The target is a DUF5050 domain-containing protein from Lachnospiraceae, or possibly a single domain of it. Its binding site lies toward the N-terminus, where β-strands and neighboring loops present aliphatic and aromatic side chains among polar and charged ones. The binder is a helical miniprotein of 75 residues.

Target sequence: MDALILTSKISFDGENIFYKNRQSVLTRYNVSRGETTLYENIIARDFCMDEQSIYYVSRTDGGGVYSCDKDGNNKKLIGNVPAMSVTCDADNIYVLAGESGKEIVFSKSGW

Starting binder sequence: MESEDEIEDMYELVQILVEGFKINPDQAEIFVIVGEPLKKVAKKKPEKDKYFSKEYKIMIKILEKIIKAAKEFLD

Computed backbone of the complex, before any changes:
Amino acid sequence: MDALILTSKISFDGENIFYKNRQSVLTRYNVSRGETTLYENIIARDFCMDEQSIYYVSRTDGGGVYSCDKDGNNKKLIGNVPAMSVTCDADNIYVLAGESGKEIVFSKSGW
Amino acid sequence: MESEDEIEDMYELVQILVEGFKINPDQAEIFVIVGEPLKKVAKKKPEKDKYFSKEYKIMIKILEKIIKAAKEFLD
């Protein structure tokens, strides 16, 4: 039984619900305005978030791991690694590498 | 026209919630946290669109079932 939902497809920050649509495009739904916004340049295998950032595994560009702000701006490459999943806690970003199944840890403080 | 786009967006999101809960019911908290505000938005929309009234009611029932199941999981 896979109970590891830290690679969760759904997040909520009190204003927007963040998820991948059926085409794997990162999407947010604003609950007060009833408005959907697509992150048209973020086609993700997986994503997670903290208060300030979105971390995602890209389905394009060879499957690299990226961060951006919650509007999808200031994109940064975290790791050029083919990954299957991403999650985070207060200090670190955890990536499951697709070829090896190994967990790779990136420190939030080191970037 | 905006009303129809909003309804289709909500259907997709509800379907994603259904699929997410089936995959990992252990994270029931997120489905309550997301489901409750979505349900409130859905119930506030006017019933002017009789074409979508029946399917819209089914969507709300599905959402209510997920929220209820998730709350029971948390207890």

All structures and binding effects described here, however plausible, are computed predictions rather than measurements.

The starting design meets the target with two helices. From helix 1, Leu13, Ile16 and Leu17 cover a patch formed by the target's Ile10, Ile17, Tyr19 and Tyr29. From helix 2, Ile33, Val34, Pro37, Leu38 and Val41 share part of that patch and extend the contact to the target's Phe12 and Val31. The binder's Asp9, Glu12 and Glu19 add polar links. Each new design is built on the best so far, the working design, and compared with it.

The first design carries D9N and E12S, both in helix 1, and is predicted to bind more weakly. Asp9 originally hydrogen-bonds to the target's Thr36, and Glu12 to the backbone of its Arg22. The mutations remove both negative charges, and serine may be too short to reach that backbone. The variant cannot be placed reliably, so its new contacts are unknown.

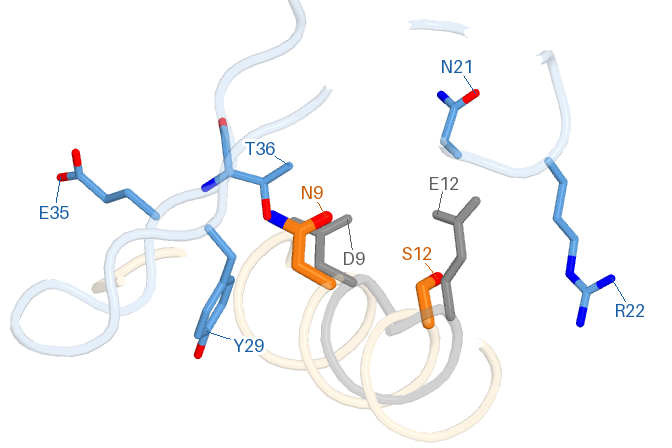
D9N and E12S on the earlier pose near target Asn21, Arg22 and Thr36, with old side chains in gray, new ones in orange and target residues in blue. Each close-up shows one of several predicted models, with close polar atoms joined by dashes; the text goes by what most predictions agree on, which may be fewer bonds.

With N24D and I33T, the modelled interaction gets much weaker. Asn24, in the loop after helix 1, only skims the target's Ala3, Leu4 and Ile5, whereas Ile33 rests on its Phe12. Threonine offers that ring less hydrocarbon and a hydroxyl that needs a partner. This is a plausible cost, but no dependable pose emerges, and the added loop charge may also contribute.

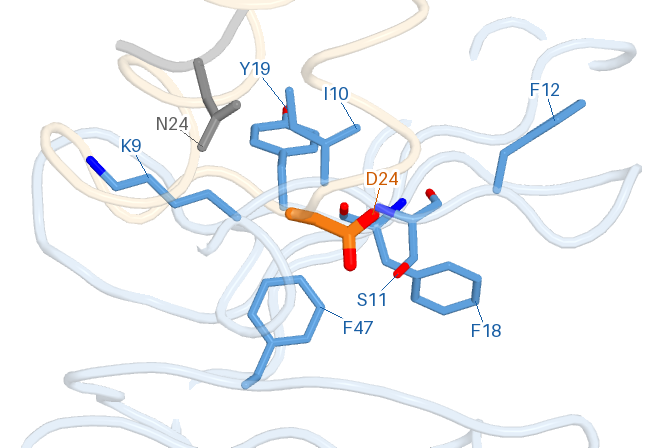
N24D, laid onto the earlier pose, with target residues including Lys9, Ile10, Ser11 and Phe12.

The loop mutations N24S and D26E are predicted to be strongly deleterious. The binder's Asn24 makes only glancing contact and Asp26 has no lasting partner, yet the variant loses a well-defined binding mode. The contacts do not explain this. Asparagine and aspartate often stabilize turns, so the loop's shape may be at stake.

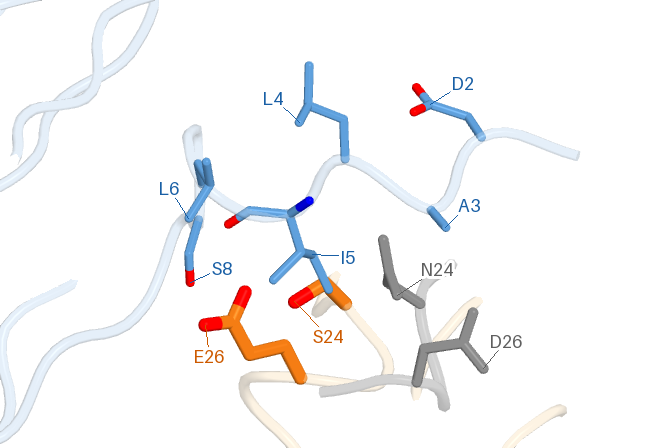
N24S and D26E, superposed on the earlier pose, beside target residues Asp2 through Leu6 and Ser8.

Combining I16T with N24D gives a design predicted to bind more weakly. Ile16, in helix 1, lies against the target's Tyr19. Threonine keeps the branched shape but brings a polar group toward the aromatic ring, which may suit it poorly. The new arrangement is uncertain, and the loop mutation could account for the loss as well.

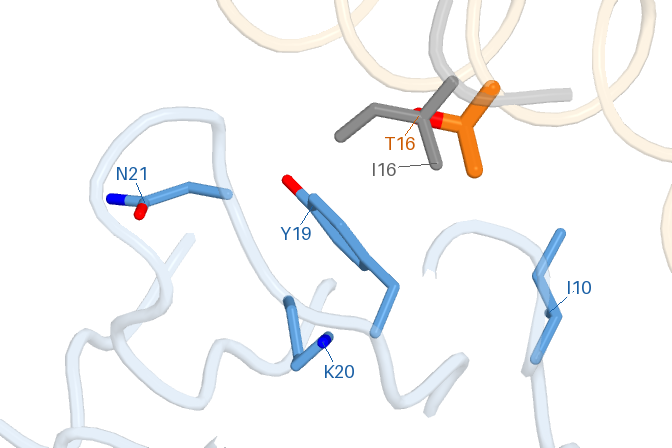
I16T with the target's Ile10, Tyr19, Lys20 and Asn21.

When N24D is paired with I30L, the modelled interaction gets weaker. Ile30, in helix 2, just reaches the target's Ile10, and leucine changes its branching while keeping it hydrophobic. No trustworthy pose is available to show the consequences. Asp24 recurs in these weakened designs, though always with a second mutation. The starting sequence remains the working design.

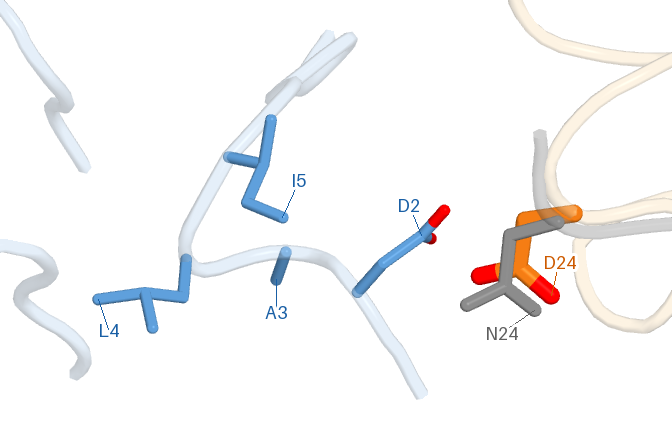
N24D near the target's Asp2, Ala3, Leu4 and Ile5.

The next design introduces I16V and P37A and is predicted to bind much more tightly. Val16, although smaller than isoleucine, keeps the contact with the target's Tyr19 and adds one with Ile10. Pro37 sat against the target's Phe12, while Ala37 only brushes Phe12 and Val31. Elsewhere, the binder's Phe31 now meets Ile10 and its Leu38 meets Ile17. Smaller side chains may let the helices settle closer, and replacing proline restores a backbone NH within helix 2. The two effects cannot be separated, and both mutations enter the working design.

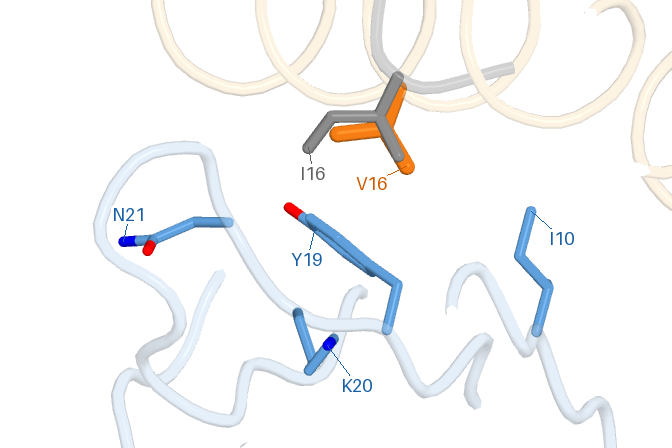
I16V among target residues Ile10, Tyr19, Lys20 and Asn21.

D9N together with E19S is predicted to be neutral. Asn9 stays against the target's Thr36 but loses the hydrogen bond, and Ser19 gives up the salt bridge to Arg22 without finding another partner. Such links may be worth little here, perhaps because water competes for them. The working design is unchanged.

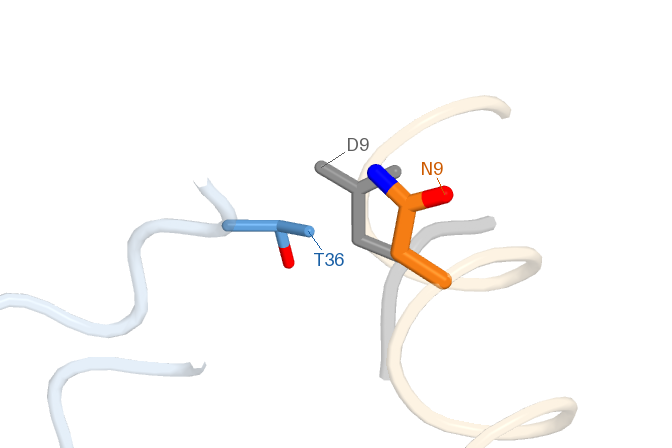
D9N beside the target's Thr36.

The modelled interaction gets far weaker with L13G and I30V. The binder's Leu13 bridges the target's Ile17, Tyr19 and Tyr29, and Ile30 at this stage leans on Phe12. Glycine removes the bridging side chain and favors a helix poorly, while valine trims the second contact. The variant has no convincing pose. Loss of Leu13 is the likelier cause, though it is not tested alone.

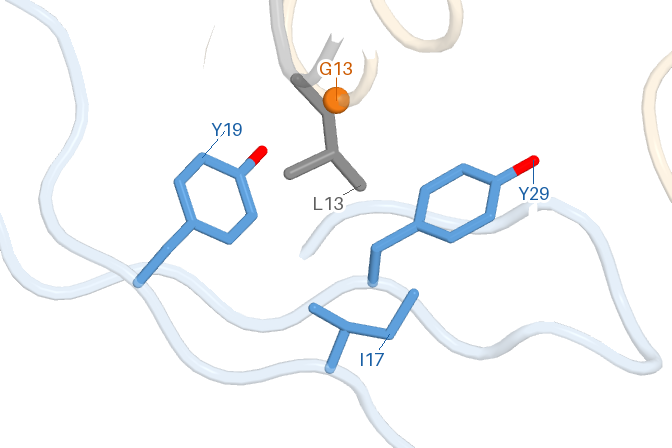
L13G, mapped onto the earlier pose, facing target Ile17, Tyr19 and Tyr29.

A design bearing M10L and V41I is predicted to bind more weakly. In helix 1, Leu10 sits against the target's Tyr29, which methionine only grazed. In helix 2, Ile41 keeps the contact with Val31 and also reaches Tyr29, and the binder's Ile23 gains a contact with Leu6. These gains do not explain the result, and they show that more contact need not mean a better predicted fit.

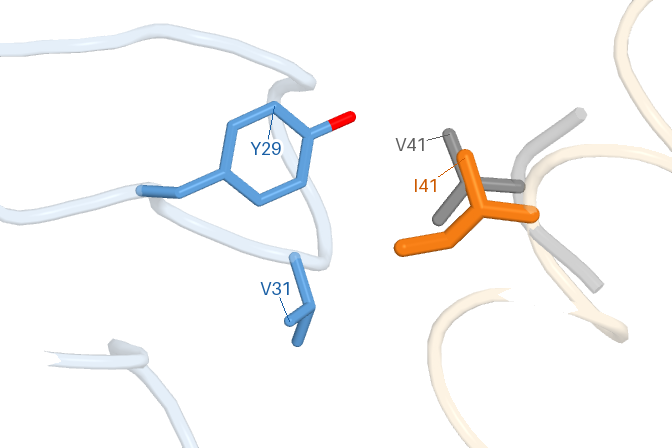
V41I with target residues Tyr29 and Val31.

I30R and L38K, both in helix 2, are predicted to be highly deleterious. Ile30 adjoins the target's Phe12, and Leu38 covers its Ile17 and Tyr29. Both become long, positively charged residues, and the complex can no longer be modelled with confidence. Shedding water to bury charges against this nonpolar surface is probably costly.

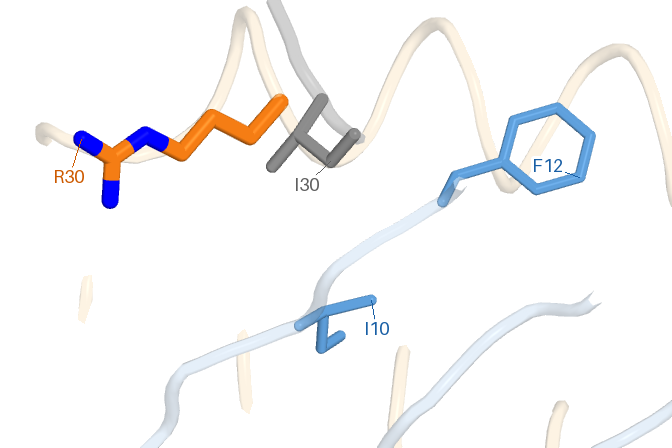
I30R, overlaid on the earlier pose, near the target's Ile10 and Phe12.

With E6Y and A37H, the binder is predicted to bind much more weakly. Tyr6, in helix 1, lies on the target's Gly34, which glutamate scarcely reached, and His37 presses on Phe12 where alanine made light contact. The added contacts alone do not account for the loss. A bulky, polar ring at position 37 may hold helix 2 away from the target, although Tyr6 could also be responsible.

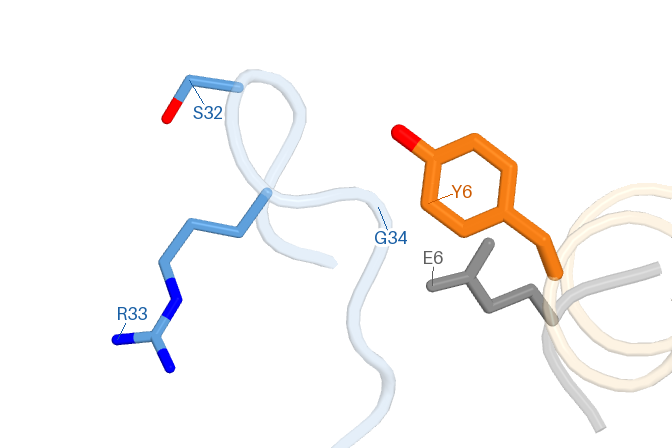
E6Y alongside target Ser32, Arg33 and Gly34.

The modelled interaction gets weaker when N24D accompanies K39L. Asn24, which in the working design skims the target's Leu6, Thr7 and Ser8, loses even that contact as aspartate. Position 39 of helix 2 has no regular partner as either lysine or leucine. Aspartate lacks the amide that lets asparagine donate hydrogen bonds, which may matter beside this target loop, but an indirect effect of Leu39 is also possible.

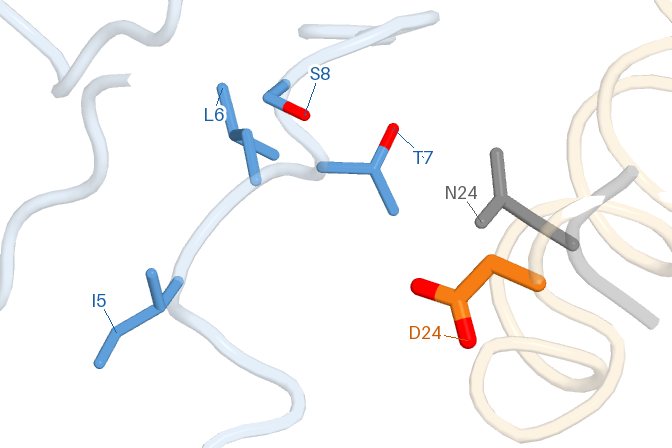
N24D near the target segment from Ile5 to Ser8.

G20S and I23Q, toward the end of helix 1, are predicted to be beneficial. Gly20 hardly reached the target's Ser8, whereas Ser20 nestles against Ser8 and Ile10. Gln23 trades isoleucine's contact with Ile5 for a light touch on Leu6, and the binder's Phe31 loses its contact with Ile10. Serine plausibly fills a small gap and steadies the helix, though the gain belongs to the pair. Both are carried into the working design.

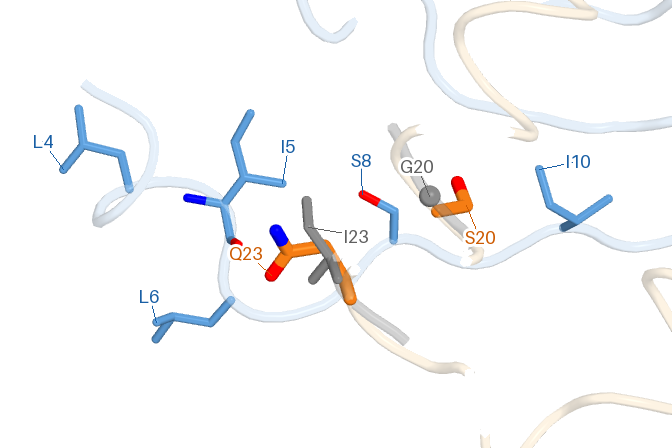
I23Q and G20S with target Leu4, Ile5, Leu6, Ser8 and Ile10.

M10F with Q23M leaves the modelled interaction about the same. Phe10 makes fuller contact with the target's Tyr29 than methionine does, while Met23 loses glutamine's light touch on Leu6. The binder's Leu17 also parts from Ile10, and Asn24 loses a hydrogen bond that it makes to the Ser8 backbone in the working design. Gains and losses may cancel, and neither mutation is kept.

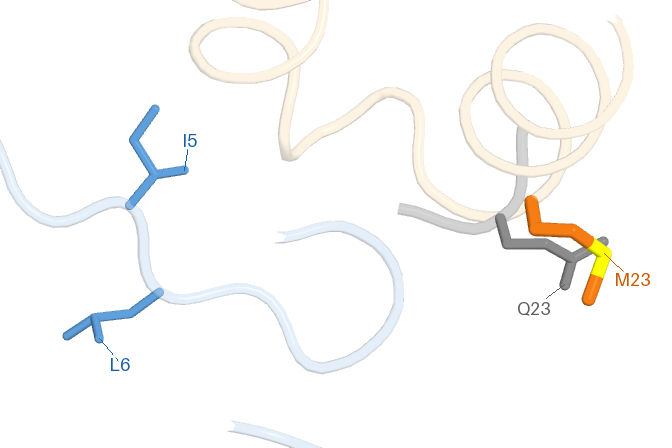
Q23M next to the target's Ile5 and Leu6.

The design with I30L and A69I is predicted to bind more tightly. Position 30 rests on the target's Ile10 both before and after, and position 69, in helix 3, stays out of the interface. The differences appear elsewhere: the binder's Gln23 replaces Asn24 as hydrogen-bond partner to the Ser8 backbone, and Ala37 settles onto Val31. A subtle repacking of the helices may be responsible. I30L also appeared in a weaker design alongside N24D, so it cannot be credited alone. Both mutations join the working design.

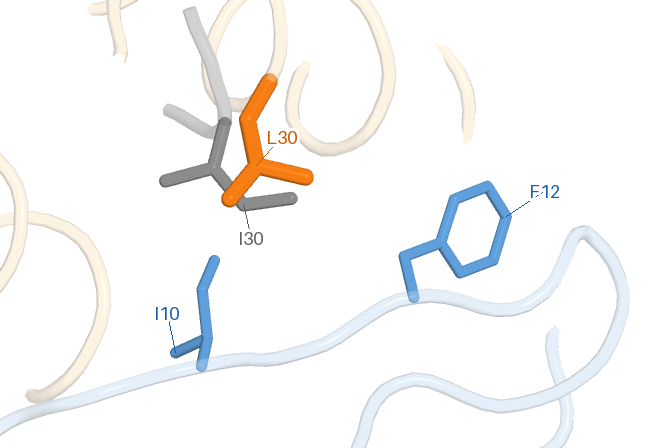
I30L with target residues Ile10 and Phe12.

V16L and V34F are predicted to be severely deleterious. The binder's Val16 lies against the target's Tyr19, and Val34 fits among Ile10, Phe12 and Ile17. Both replacements are hydrophobic but larger, and the variant finds no reliable placement. Crowding is a reasonable inference, particularly for a phenyl ring in the space that valine occupies at position 34.

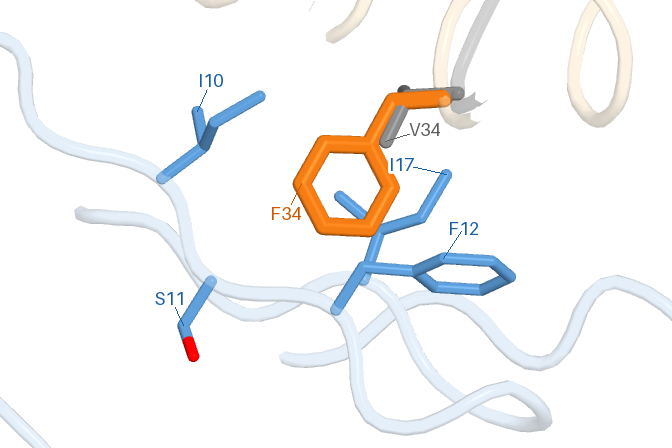
V34F, placed on the earlier pose, among target Ile10, Ser11, Phe12 and Ile17.

Introducing E19N and K57Q is predicted to be neutral. By now the binder's Glu19 only grazes the target's Ser8, and asparagine does the same. Position 57, in helix 3, is not engaged in either form. As with serine earlier, position 19 appears able to do without its charge. The working design stands.

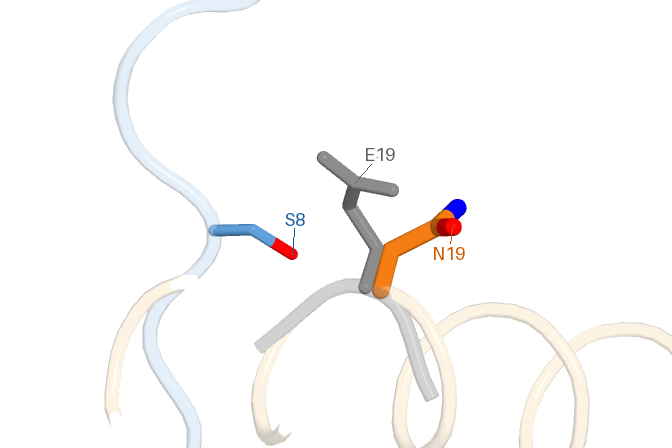
E19N beside the target's Ser8.

The modelled interaction is essentially unchanged by V41T and Y51E. Val41 contacts the target's Tyr29 and Val31. Thr41 keeps the former and hydrogen-bonds to the backbone of the latter, while the binder's Leu38 loses touch with Ile17. Position 51, in a loop, remains uninvolved. The hydroxyl is probably tolerated because it finds a partner, but the pair offers no advantage and is not retained.

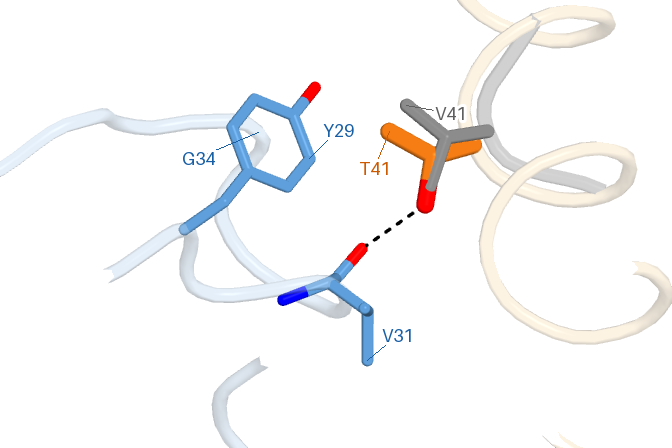
V41T with target Tyr29, Val31 and Gly34.

With E12V and S20G, the design is predicted to bind far more weakly. The binder's Glu12 lies along the target's Asn21 and Arg22 and hydrogen-bonds to the Arg22 backbone, whereas valine only skims Tyr19 and Arg22. Ser20 in the working design hydrogen-bonds to the Ser8 backbone. Glycine loses that contact, and the bond from Gln23 to Ser8 disappears too. Helix 1 thus loses polar anchors on separate target loops, which probably explains the size of the effect.

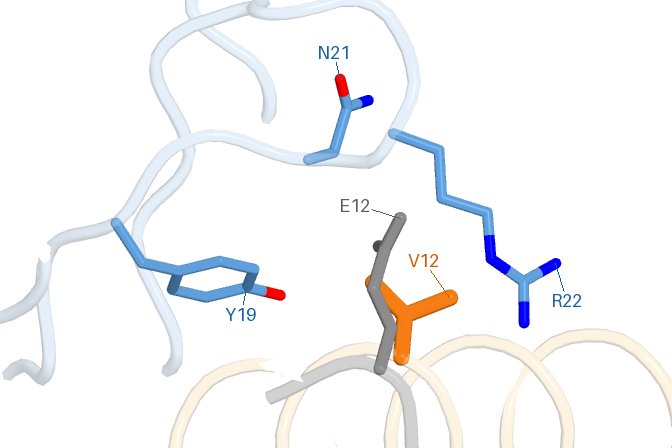
E12V facing the target's Tyr19, Asn21 and Arg22.

The best design overall therefore carries I16V, G20S, I23Q, I30L, P37A and A69I. It has a confidently modelled interface and is predicted to bind much more tightly than the starting design.

Final binder sequence: MESEDEIEDMYELVQVLVESFKQNPDQAELFVIVGEALKKVAKKKPEKDKYFSKEYKIMIKILEKIIKIAKEFLD

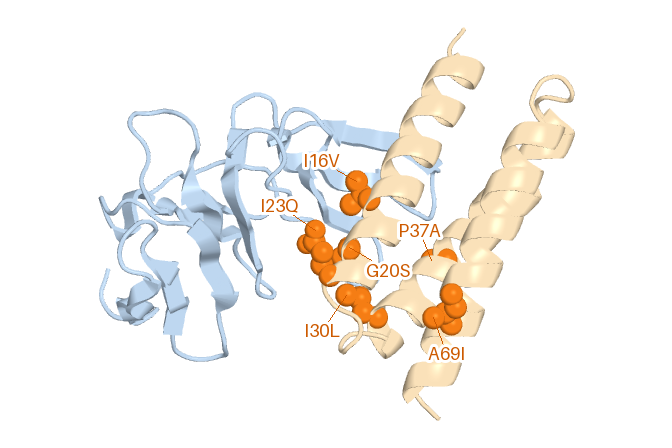
The whole final complex, with the target in pale blue, the binder in pale orange and side chains that differ from the start as orange spheres.

For this target, the predictions favor a closely fitted hydrophobic face across two helices. The binder's Leu13, Val16 and Leu17 cover the target's Ile10, Ile17, Tyr19 and Tyr29. Its Leu30, Phe31, Ile33, Val34 and Leu38 add nonpolar contacts with Ile10, Phe12, Ile17 and Tyr29, while Ala37 and Val41 reach Val31. Compact side chains are favored at positions 16, 34 and 37, and position 41 tolerates threonine as well as valine.

Around that face, the predictions favor polar side chains that reach the target's backbone: Glu12 to Arg22, Ser20 to Ser8, and Gln23 to Leu6 and Ser8. Gln15 also hydrogen-bonds to Arg22, whereas the charges at binder positions 9 and 19 appear dispensable. Because the mutations come in pairs, individual assignments remain inferences. The predictions argue against shortening Glu12, removing the side chain of Leu13, placing charged or unpartnered polar groups on the hydrophobic face, enlarging its compact positions, or replacing the loop residue Asn24 with aspartate or serine.